# Fitting a nanobody to a mixed surface on initiation factor IF-1

This site asks a binder to cover hydrophobic side chains without stranding the charged and polar groups around them. Burying a leucine is usually favorable, but taking water away from a carboxylate or a backbone amide is costly unless something replaces it. The target is translation initiation factor IF-1 from Mycoplasmopsis synoviae, and the binder is a 126-residue nanobody. All structures and outcomes here are computed predictions, with no experimental check.

Target sequence: MAKDAIKLRAKVLEAYSMDDYLVELENKQQIKAKISGKMRVNRIRILPGDLVDVELSSYDLTKGRITYRHK

Starting nanobody: QVQLVESGGALVQPGGSLRLSCAASGFTSSILDMRWYRQAPGKEREWVAAITVKGGKTTYEDSVKGRFTISRDDARNTVYLQMNSLKPEDTAVYYCAAIVVRREPGTDLPTLTDHWGQGTQVTVSS

Structure prediction before any mutation:
């Protein structure tokens, strides 16, 4: 993931669980995203409407990893 | 700028097959994946299939799985959609799209932009 990761801004649309979310990218594409291990350990809560940073692999644009939550 | 040109749309009978092509030109090195969408009369455009440039990973909308196959010829910057077992509900204008990453100096994060072709008509009718 690291070398070919693409970090993008996204909006959270739904929470499927504490770890799994539906997010919307700036081009309106919706993908499934899982919180990073660091965020899980720190118990960061993510709610619909939140702005997040999501890393996608250029090898698979259908899913991503949430690495940061903005306000 | 990326330009996309679709071809191969036609009138076919139910159960028939058709292969669509989409040739990409311009600054194609920033393309992350290529996709097919379709839009039936009076309906919103819907995603059909995608293939990543890196790794060639394919994904499909459920209603076309097992009938449609997306593929890509790296040497020609061309993506194809092989459509088998065509049904009347597959009738639509089919659009090719490319998802392009843009990284501009002075910006915080890159963005994704969509580039579209003009479409090619597929009609499935007896």
């Amino acid at each position: 993931m690291a070398k070919d990761a693409i970090k993008l801004r996204a909006k959270v649309l739904e929470a499927y669980s504490m770890d799994d979310y539906l997010v919307e990218l700036e081009n309106k594409q919706q993908i499934k995203a899982k919180i990073s291990g660091k965020m899980r350990v720190n118990r960061i809560r993510i709610l619909p409407g939140d702005l997040v940073d999501v890393e996608l692999s250029s090898y698979d644009l259908t899913k991503g990893r949430i690495t940061y939550r903005h306000k | 700028q990326v330009q996309l040109v679709e071809s191969g749309g036609a009138l076919v009978q139910p159960g028939g097959s058709l292969r669509l092509s989409c040739a990409a030109s311009g600054f194609t090195s920033s393309i992350l994946d290529m996709r097919w969408y379709r839009q039936a009369p009076g309906k919103e455009r819907e995603w059909v299939a995608a293939i990543t440039v890196k790794g060639g990973k394919t994904t499909y909308e459920d209603s076309v799985k097992g009938r449609f196959t997306i593929s890509r010829d790296d040497a020609r910057n061309t993506v194809y959609l092989q459509m088998n077992s065509l049904k009347p509900e597959d009738t639509a204008v089919y659009y090719c799209a490319a998802i392009v990453v843009r990284r501009e100096p002075g910006t915080d994060l890159p963005t994704l932009t969509d580039h579209w072709g003009q479409g090619t008509q597929v009609t499935v009718s007896s």

Each trial mutates the baseline, meaning the best design so far, and is compared with it. CDR1, CDR2 and CDR3 are the nanobody's binding loops.

## Trial 1: R35N/T52H

Binder Arg35 in CDR1 hydrogen-bonds to target Gln29, while Thr52 in CDR2 rests against target Tyr59. With R35N/T52H, binding is predicted to be looser, so the starting design remains the baseline.

Neither new residue can be placed reliably. Asparagine may be too short to replace arginine, or histidine too bulky for threonine's spot, but the pair cannot separate these explanations.

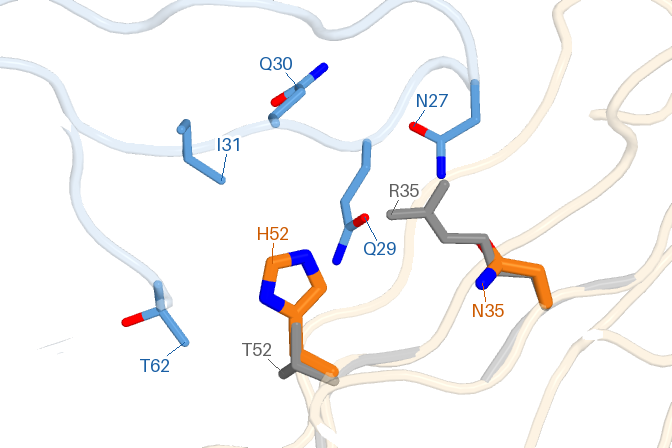
R35N/T52H near target Asn27, Gln29, Gln30 and Ile31, with the old binder overlaid on the new pose, old side chains gray, new ones orange and target residues blue. Dashes in these pictures mark polar contacts in a single prediction; some don't hold up in repeat predictions, and the text doesn't count them.

## Trial 2: K54F/P110F

Lys54 in CDR2 forms a salt bridge with target Asp4 and lies against Ser58 and Tyr59. Pro110 in CDR3 only grazes the target strand from Ile6 to Leu8. Predicted binding strength grows, and K54F/P110F becomes the baseline.

Binder Phe54 keeps the Ser58 and Tyr59 contacts, trading the salt bridge for contact with target Ala2. Binder Phe110 covers target Met1 and Ile6, and its backbone hydrogen-bonds to that of Lys7. Binder Asp108 gains a salt bridge to Lys7 and binder Val101 reaches Met1, although binder Leu109 leaves target Arg9. Proline lacks a backbone NH, so replacing it plausibly helps CDR3 pair with the strand, but neither mutation is tested alone.

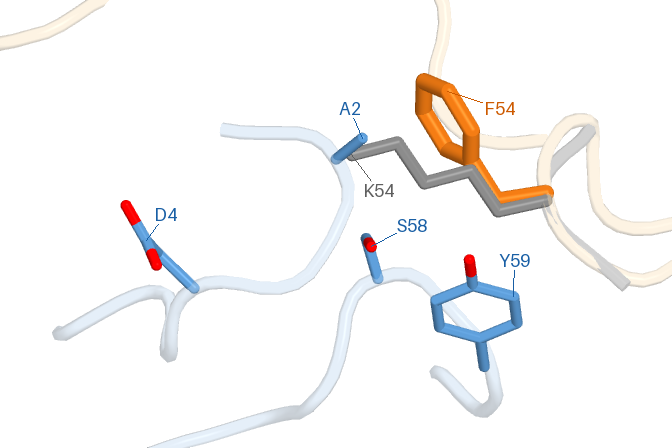
K54F beside target Ala2, Asp4, Ser58 and Tyr59.

## Trial 3: F110S

Binder Phe110 has its ring against target Met1 and Ile6 and its backbone bonded to Lys7. The predicted change for F110S is a large decrease in binding, and phenylalanine stays.

No dependable pose emerges. Serine could make the same backbone bond, which suggests that the hydrophobic side chain matters in its own right.

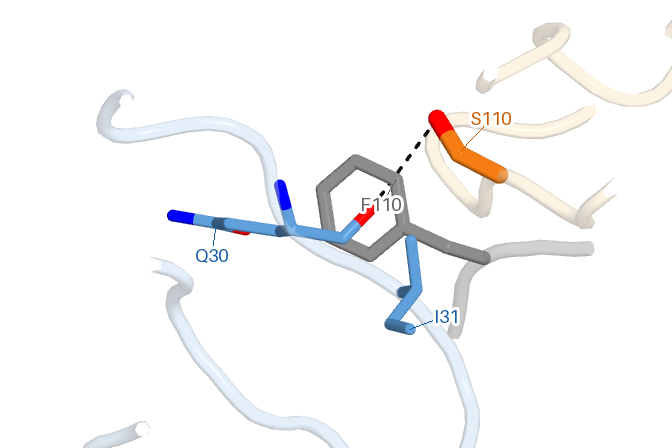
F110S with target Gln30 and Ile31, the old binder overlaid on the new pose.

## Trial 4: R35L/F110V

This pair replaces binder Arg35, the partner of target Gln29, and binder Phe110, which covers target Met1 and Ile6. The substitutions sharply reduce predicted affinity and are dropped.

The binding geometry is uncertain. Leucine's side chain cannot hydrogen-bond, and valine offers less surface than phenylalanine, so either could be responsible.

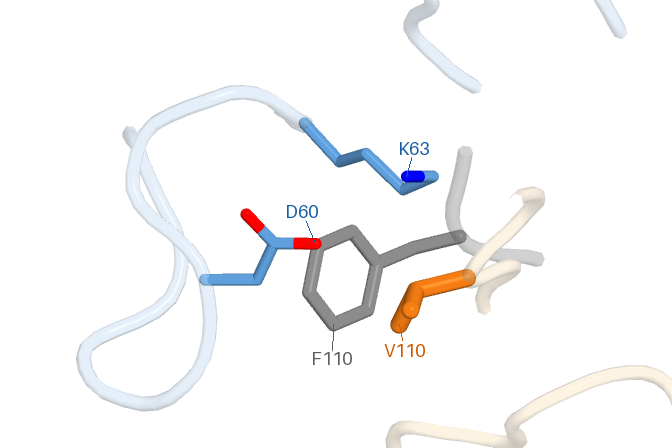
F110V with target Asp60 and Lys63, the old binder overlaid on the new pose.

## Trial 5: F54V

Binder Phe54 touches target Ala2, Ser58 and Tyr59. F54V is predicted to bind on par with the baseline, which stays unchanged.

Valine keeps Ser58 and Tyr59 but loses Ala2. Elsewhere, binder Leu112 gains target Leu25, and binder Val101 loses target Met1. The aromatic ring appears dispensable here.

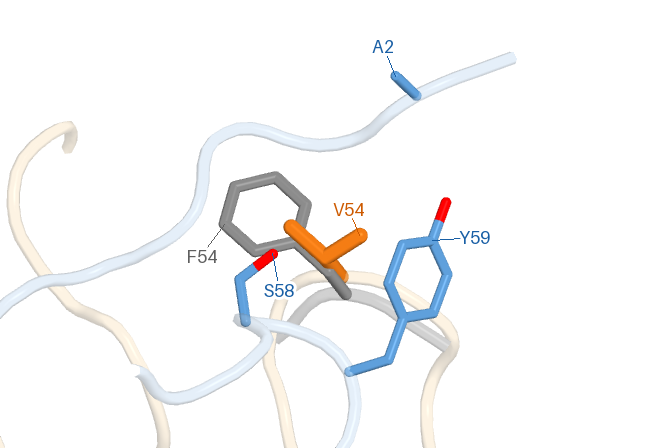
F54V beside target Ala2, Ser58 and Tyr59.

## Trial 6: F54I

Isoleucine now replaces binder Phe54 at the same patch of target Ala2, Ser58 and Tyr59. Computed binding strength shrinks slightly, so the baseline holds.

Isoleucine touches only Tyr59. Binder Leu109 regains target Arg9, while binder Asp108 loses its close packing with target Lys7. Since the similarly branched valine is tolerated, the small cost may reflect local fit, perhaps the missing Ser58 contact.

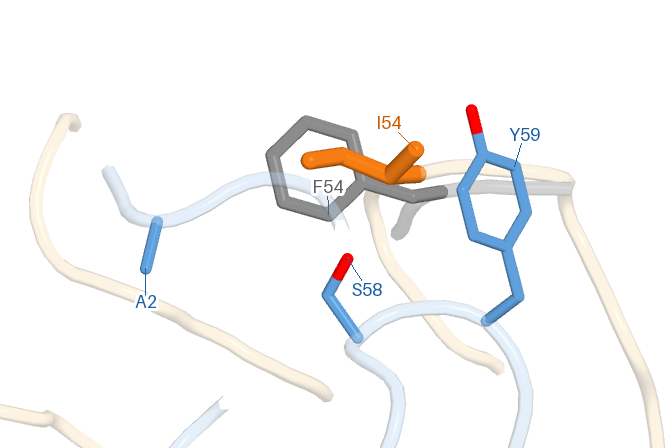
F54I beside target Ala2, Ser58 and Tyr59.

## Trial 7: R35L/K57R

Binder Arg35 bonds to target Gln29, and Lys57 in CDR2 sits against target Asp60 in a salt bridge. The modelled effect is a steep decrease in binding, and neither mutation is kept.

The new contacts cannot be assigned with confidence. K57R preserves the charge, so suspicion falls on R35L, though that is only a chemical inference.

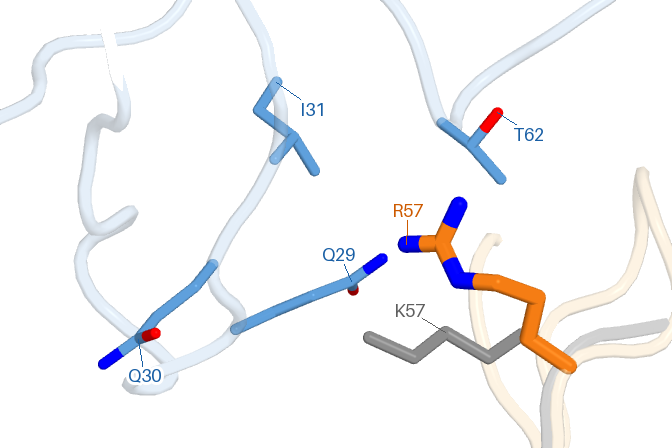
K57R with target Gln29, Gln30, Ile31 and Thr62, the old binder overlaid on the new pose.

## Trial 8: D108Y

Asp108 in CDR3 lies against target Lys7 and pairs with its charge. D108Y greatly reduces predicted affinity, so aspartate remains.

There is no trustworthy pose to inspect. Tyrosine both removes the negative charge and adds bulk, and either change could unsettle this part of the loop.

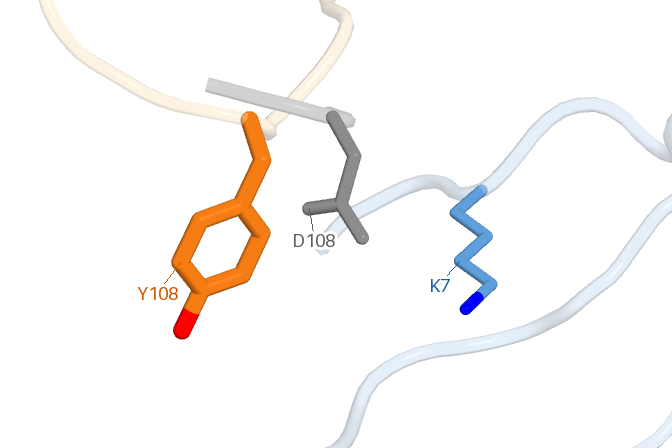
D108Y beside target Lys7.

## Trial 9: R35L/D108Q

Binder Arg35 and Asp108 make polar links to target Gln29 and Lys7, respectively. The double mutant is expected to bind far more loosely and is set aside.

Its placement is unresolved. Glutamine cannot form a salt bridge, but R35L has already appeared in other large losses, so this adds little independent evidence about binder position 108.

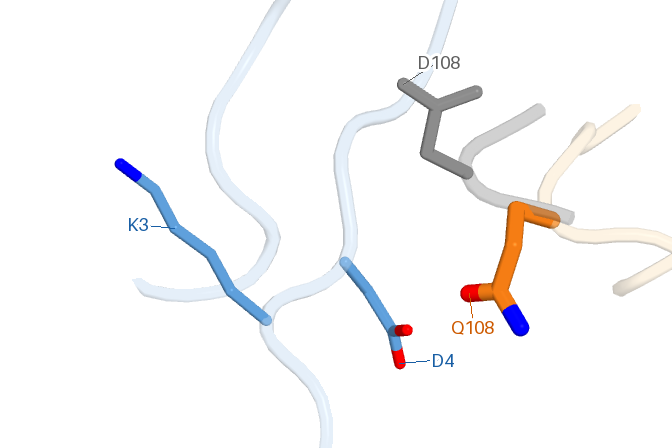
D108Q with target Lys3 and Asp4, the old binder overlaid on the new pose.

## Trial 10: T52H/F110D

In this baseline, binder Thr52 only brushes target Ser58 and Tyr59, while binder Phe110 engages target Met1, Ile6 and the Lys7 backbone. Predicted binding weakens, and the baseline stands.

Again the pose is too uncertain to read. A carboxylate against Ile6 would probably be costly to desolvate, although histidine may also contribute.

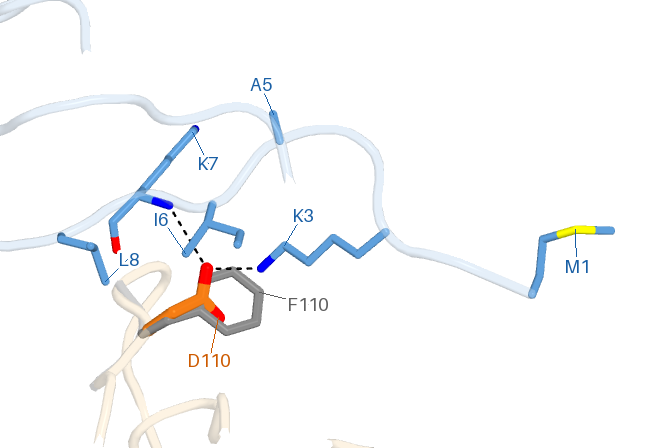
F110D with target Met1, Ile6, Lys7 and Leu8.

## Trial 11: L112Y

Leu112 in CDR3 makes a hydrophobic contact with target Leu8. The computed result for L112Y is a large decrease in binding, so leucine is retained.

Tyrosine has no well-defined placement. Its longer, rigid ring and polar hydroxyl may suit this surface poorly, a reminder that more bulk need not mean better packing.

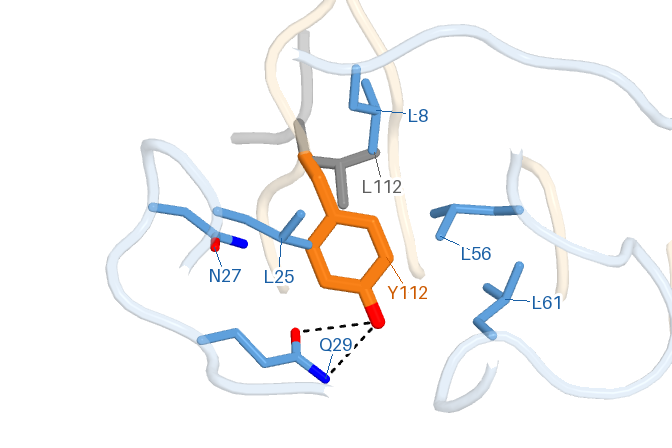
L112Y among target Leu8, Leu25, Asn27, Gln29, Leu56 and Leu61.

## Trial 12: F54K/V101I

Binder Phe54, against target Ala2, Ser58 and Tyr59, reverts to lysine. Val101 in CDR3, which touches target Met1, grows by one carbon. The substitutions enhance predicted affinity, giving a new baseline that differs from the start by V101I/P110F.

Binder Lys54 contacts Ser58 and Tyr59 without recovering its original salt bridge. Binder Ile101 now meets target Ile6. That strand residue may be a steadier hydrophobic partner than the chain's terminus, but the reversion could share the credit.

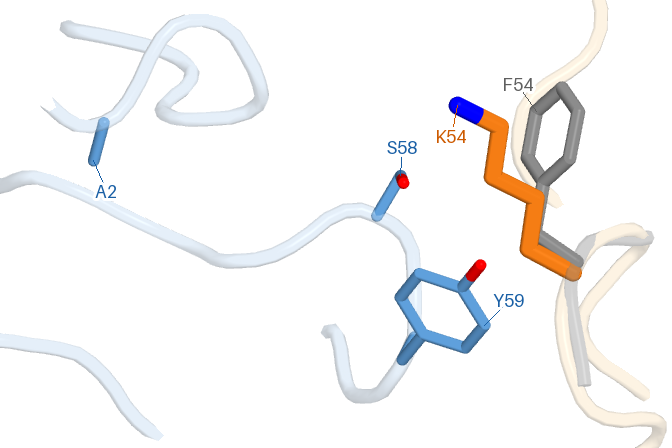
F54K beside target Ala2, Ser58 and Tyr59.

## Trial 13: D108E/D114H

Both aspartates belong to CDR3: Asp108 pairs with target Lys7, and Asp114 hydrogen-bonds to target Asn27. The variant is modelled as a looser binder and is not carried forward.

Glutamate and histidine each make only marginal contact with those partners, and binder Leu112 loses a contact with Asn27. Glutamate's missing salt bridge suggests that length matters as well as charge, although the cost cannot be divided between the mutations.

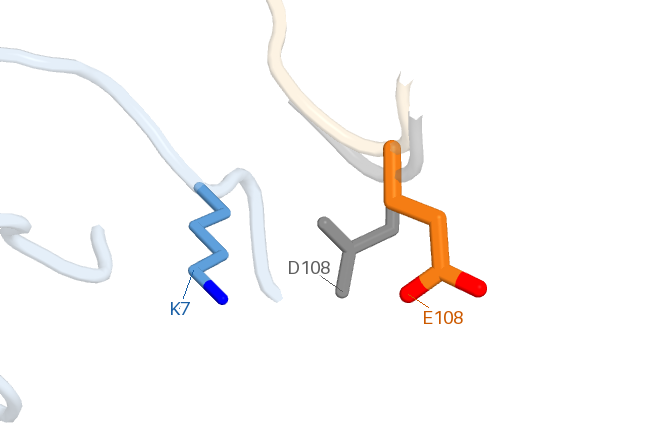
D108E beside target Lys7.

## Trial 14: K54R/F110Y

Binder Lys54 rests on target Ser58 and Tyr59, while binder Phe110 covers target Ile6 and bonds to the Lys7 backbone. Predicted binding strength holds about level, and the baseline is unchanged.

Tyrosine reproduces phenylalanine's contacts. Arginine adds a salt bridge with target Asp4 and hydrogen bonds to Ser58 and Tyr59, and binder Asp114 settles against target Asn27. These additions bring no clear benefit, perhaps because they only replace good interactions with water.

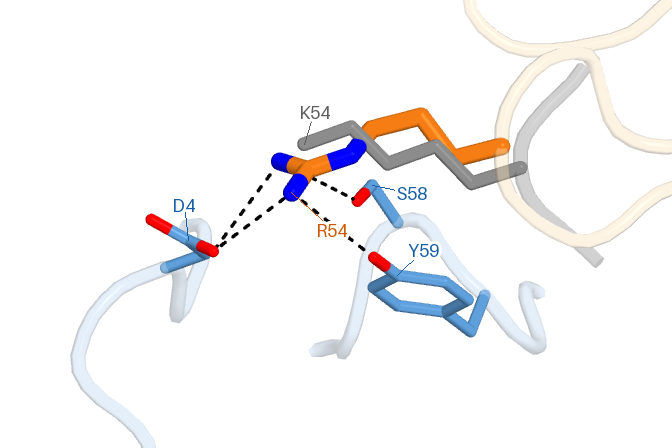
K54R beside target Asp4, Ser58 and Tyr59.

## Trial 15: T52N

Binder Thr52 skims the target loop at Ser58, Tyr59 and Asp60. The predicted change for T52N is an increase in binding, and it joins the baseline.

Asparagine hydrogen-bonds to the backbone of Ser58 and Tyr59 and nestles against Tyr59. Its amide probably reaches groups that threonine's hydroxyl cannot. Nearby, binder Lys54 gains a hydrogen bond to Ser58, and binder Lys57 exchanges packing for a salt bridge with Asp60. Binder Ile99 also meets target Leu61, while binder Leu32 leaves target Ile6.

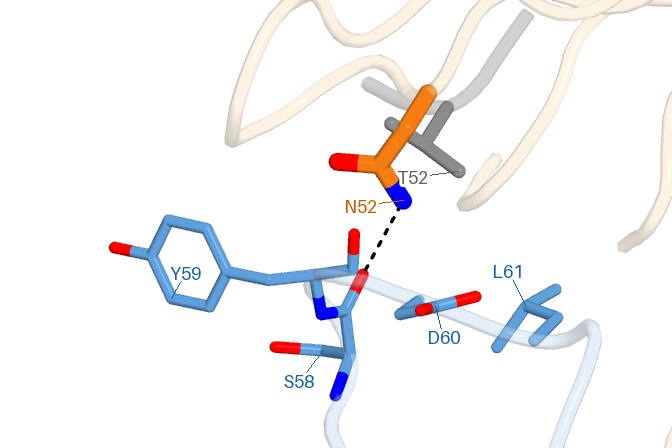
T52N beside target Ser58, Tyr59, Asp60 and Leu61.

## Trial 16: E104Y

Glu104 in CDR3 sits close to target Glu26, which is also negatively charged. E104Y enhances predicted affinity and is carried forward.

Tyrosine lies against Glu26 and hydrogen-bonds to it, and binder Thr111 gains a hydrogen bond there too. Binder Leu109 picks up target Arg9, while binder Asp108 loses packing with target Lys7 but keeps the salt bridge. The likely benefit is that a repulsion gives way to a favorable contact.

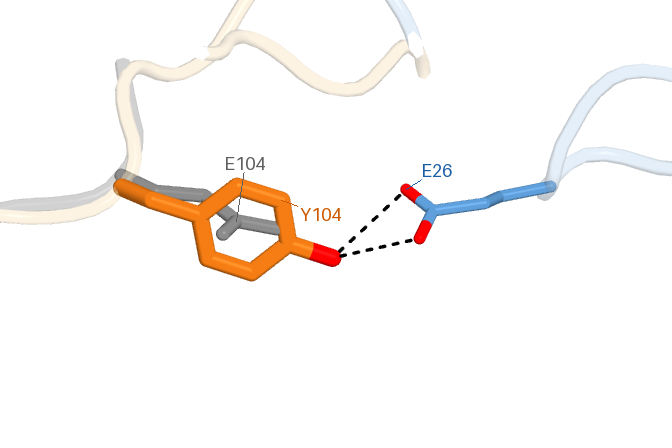
E104Y beside target Glu26.

## Trial 17: D33L/K54L

Asp33 in CDR1 touches target Leu61. Binder Lys54 lies along target Ser58 and Tyr59, hydrogen-bonding to the serine. With both changed to leucine, predicted binding is far looser, and the baseline stays.

No reliable pose accounts for the loss. Binder position 54 has accepted hydrophobic residues before, which points tentatively to D33L, although those earlier baselines lacked the lysine's hydrogen bond.

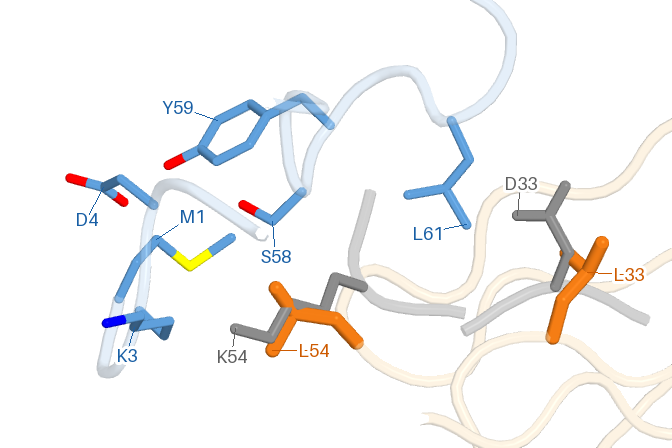
D33L/K54L with target Asp4, Ser58, Tyr59 and Leu61.

## Trial 18: Y104R

Binder Tyr104 both leans on target Glu26 and hydrogen-bonds to it. With Y104R, computed binding strength shrinks, so tyrosine is kept.

Arginine forms a salt bridge with Glu26 but lacks the ring's packing, while binder Asp108 regains close contact with target Lys7. Opposite charge apparently does not make up for tyrosine's fit, possibly because arginine is costly to desolvate and hold still.

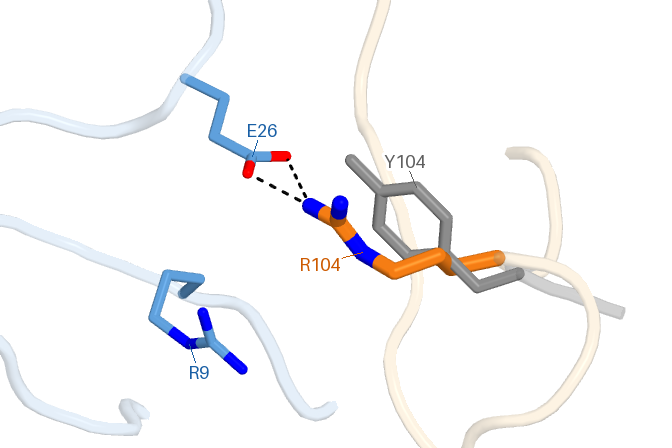
Y104R beside target Arg9 and Glu26.

## Trial 19: D33E/N52I

Binder Asp33 contacts target Leu61, and binder Asn52 bonds to the backbone of target Ser58 and Tyr59. The prediction is a large decrease in binding, and both mutations are discarded.

Glutamate still touches Leu61. Isoleucine contacts target Tyr59 and Asp60 but cannot make asparagine's hydrogen bonds. Binder Ile99 and Tyr104 also lose their packing against target Leu61 and Glu26, respectively. Unsatisfied backbone groups are a plausible cause, though D33E may contribute.

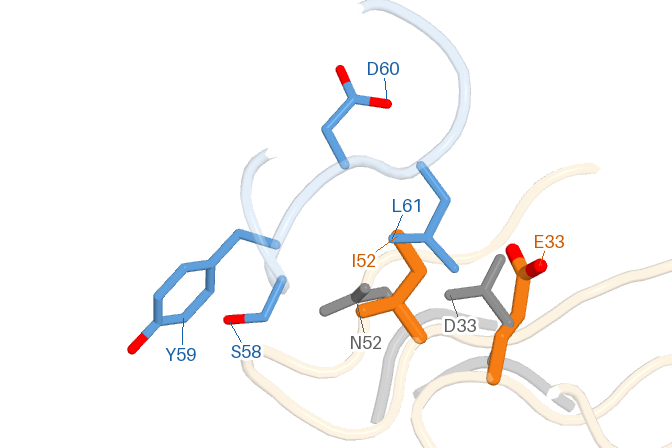
D33E/N52I beside target Ser58, Tyr59, Asp60 and Leu61.

## What this target wants from a binder

The best design is the one from trial 16. It carries T52N/V101I/E104Y/P110F, has a confidently modelled interface, and is predicted to bind far better than the start.

Final sequence: QVQLVESGGALVQPGGSLRLSCAASGFTSSILDMRWYRQAPGKEREWVAAINVKGGKTTYEDSVKGRFTISRDDARNTVYLQMNSLKPEDTAVYYCAAIVIRRYPGTDLFTLTDHWGQGTQVTVSS

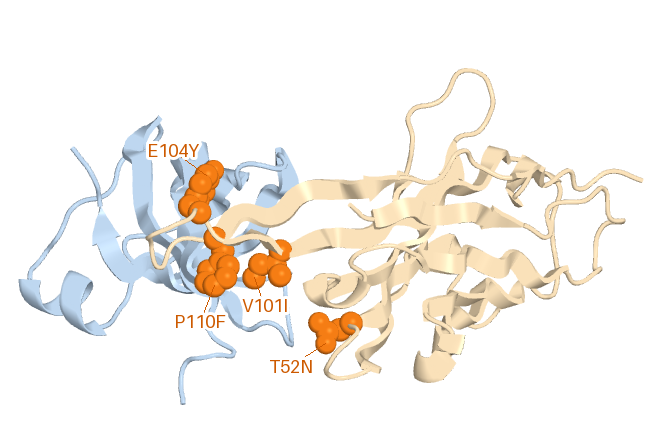
The final complex, with the target pale blue, the binder pale orange and side chains that differ from the start as orange spheres.

The predictions favor a CDR3 that follows the target strand from Ile6 to Arg9. That means an aromatic residue at binder position 110, covering Ile6 and pairing with the Lys7 backbone, supported by aliphatic residues at 101, 109 and 112 and a short acid at 108. Opposite target Glu26, tyrosine at binder position 104 is preferred to either glutamate or arginine.

At the target's Ser58 and Tyr59 loop, the favored residue at binder position 52 is asparagine, whose small amide can satisfy the backbone. Position 54 is more forgiving, and extra polar contacts there bring no evident reward.

The predictions argue against a small polar residue at binder position 110 and against tyrosine at 108 or 112. They also favor keeping binder Asp33, Arg35 and Asp114 opposite target Leu61, Gln29 and Asn27, with the caveat that these residues are only ever changed alongside another mutation.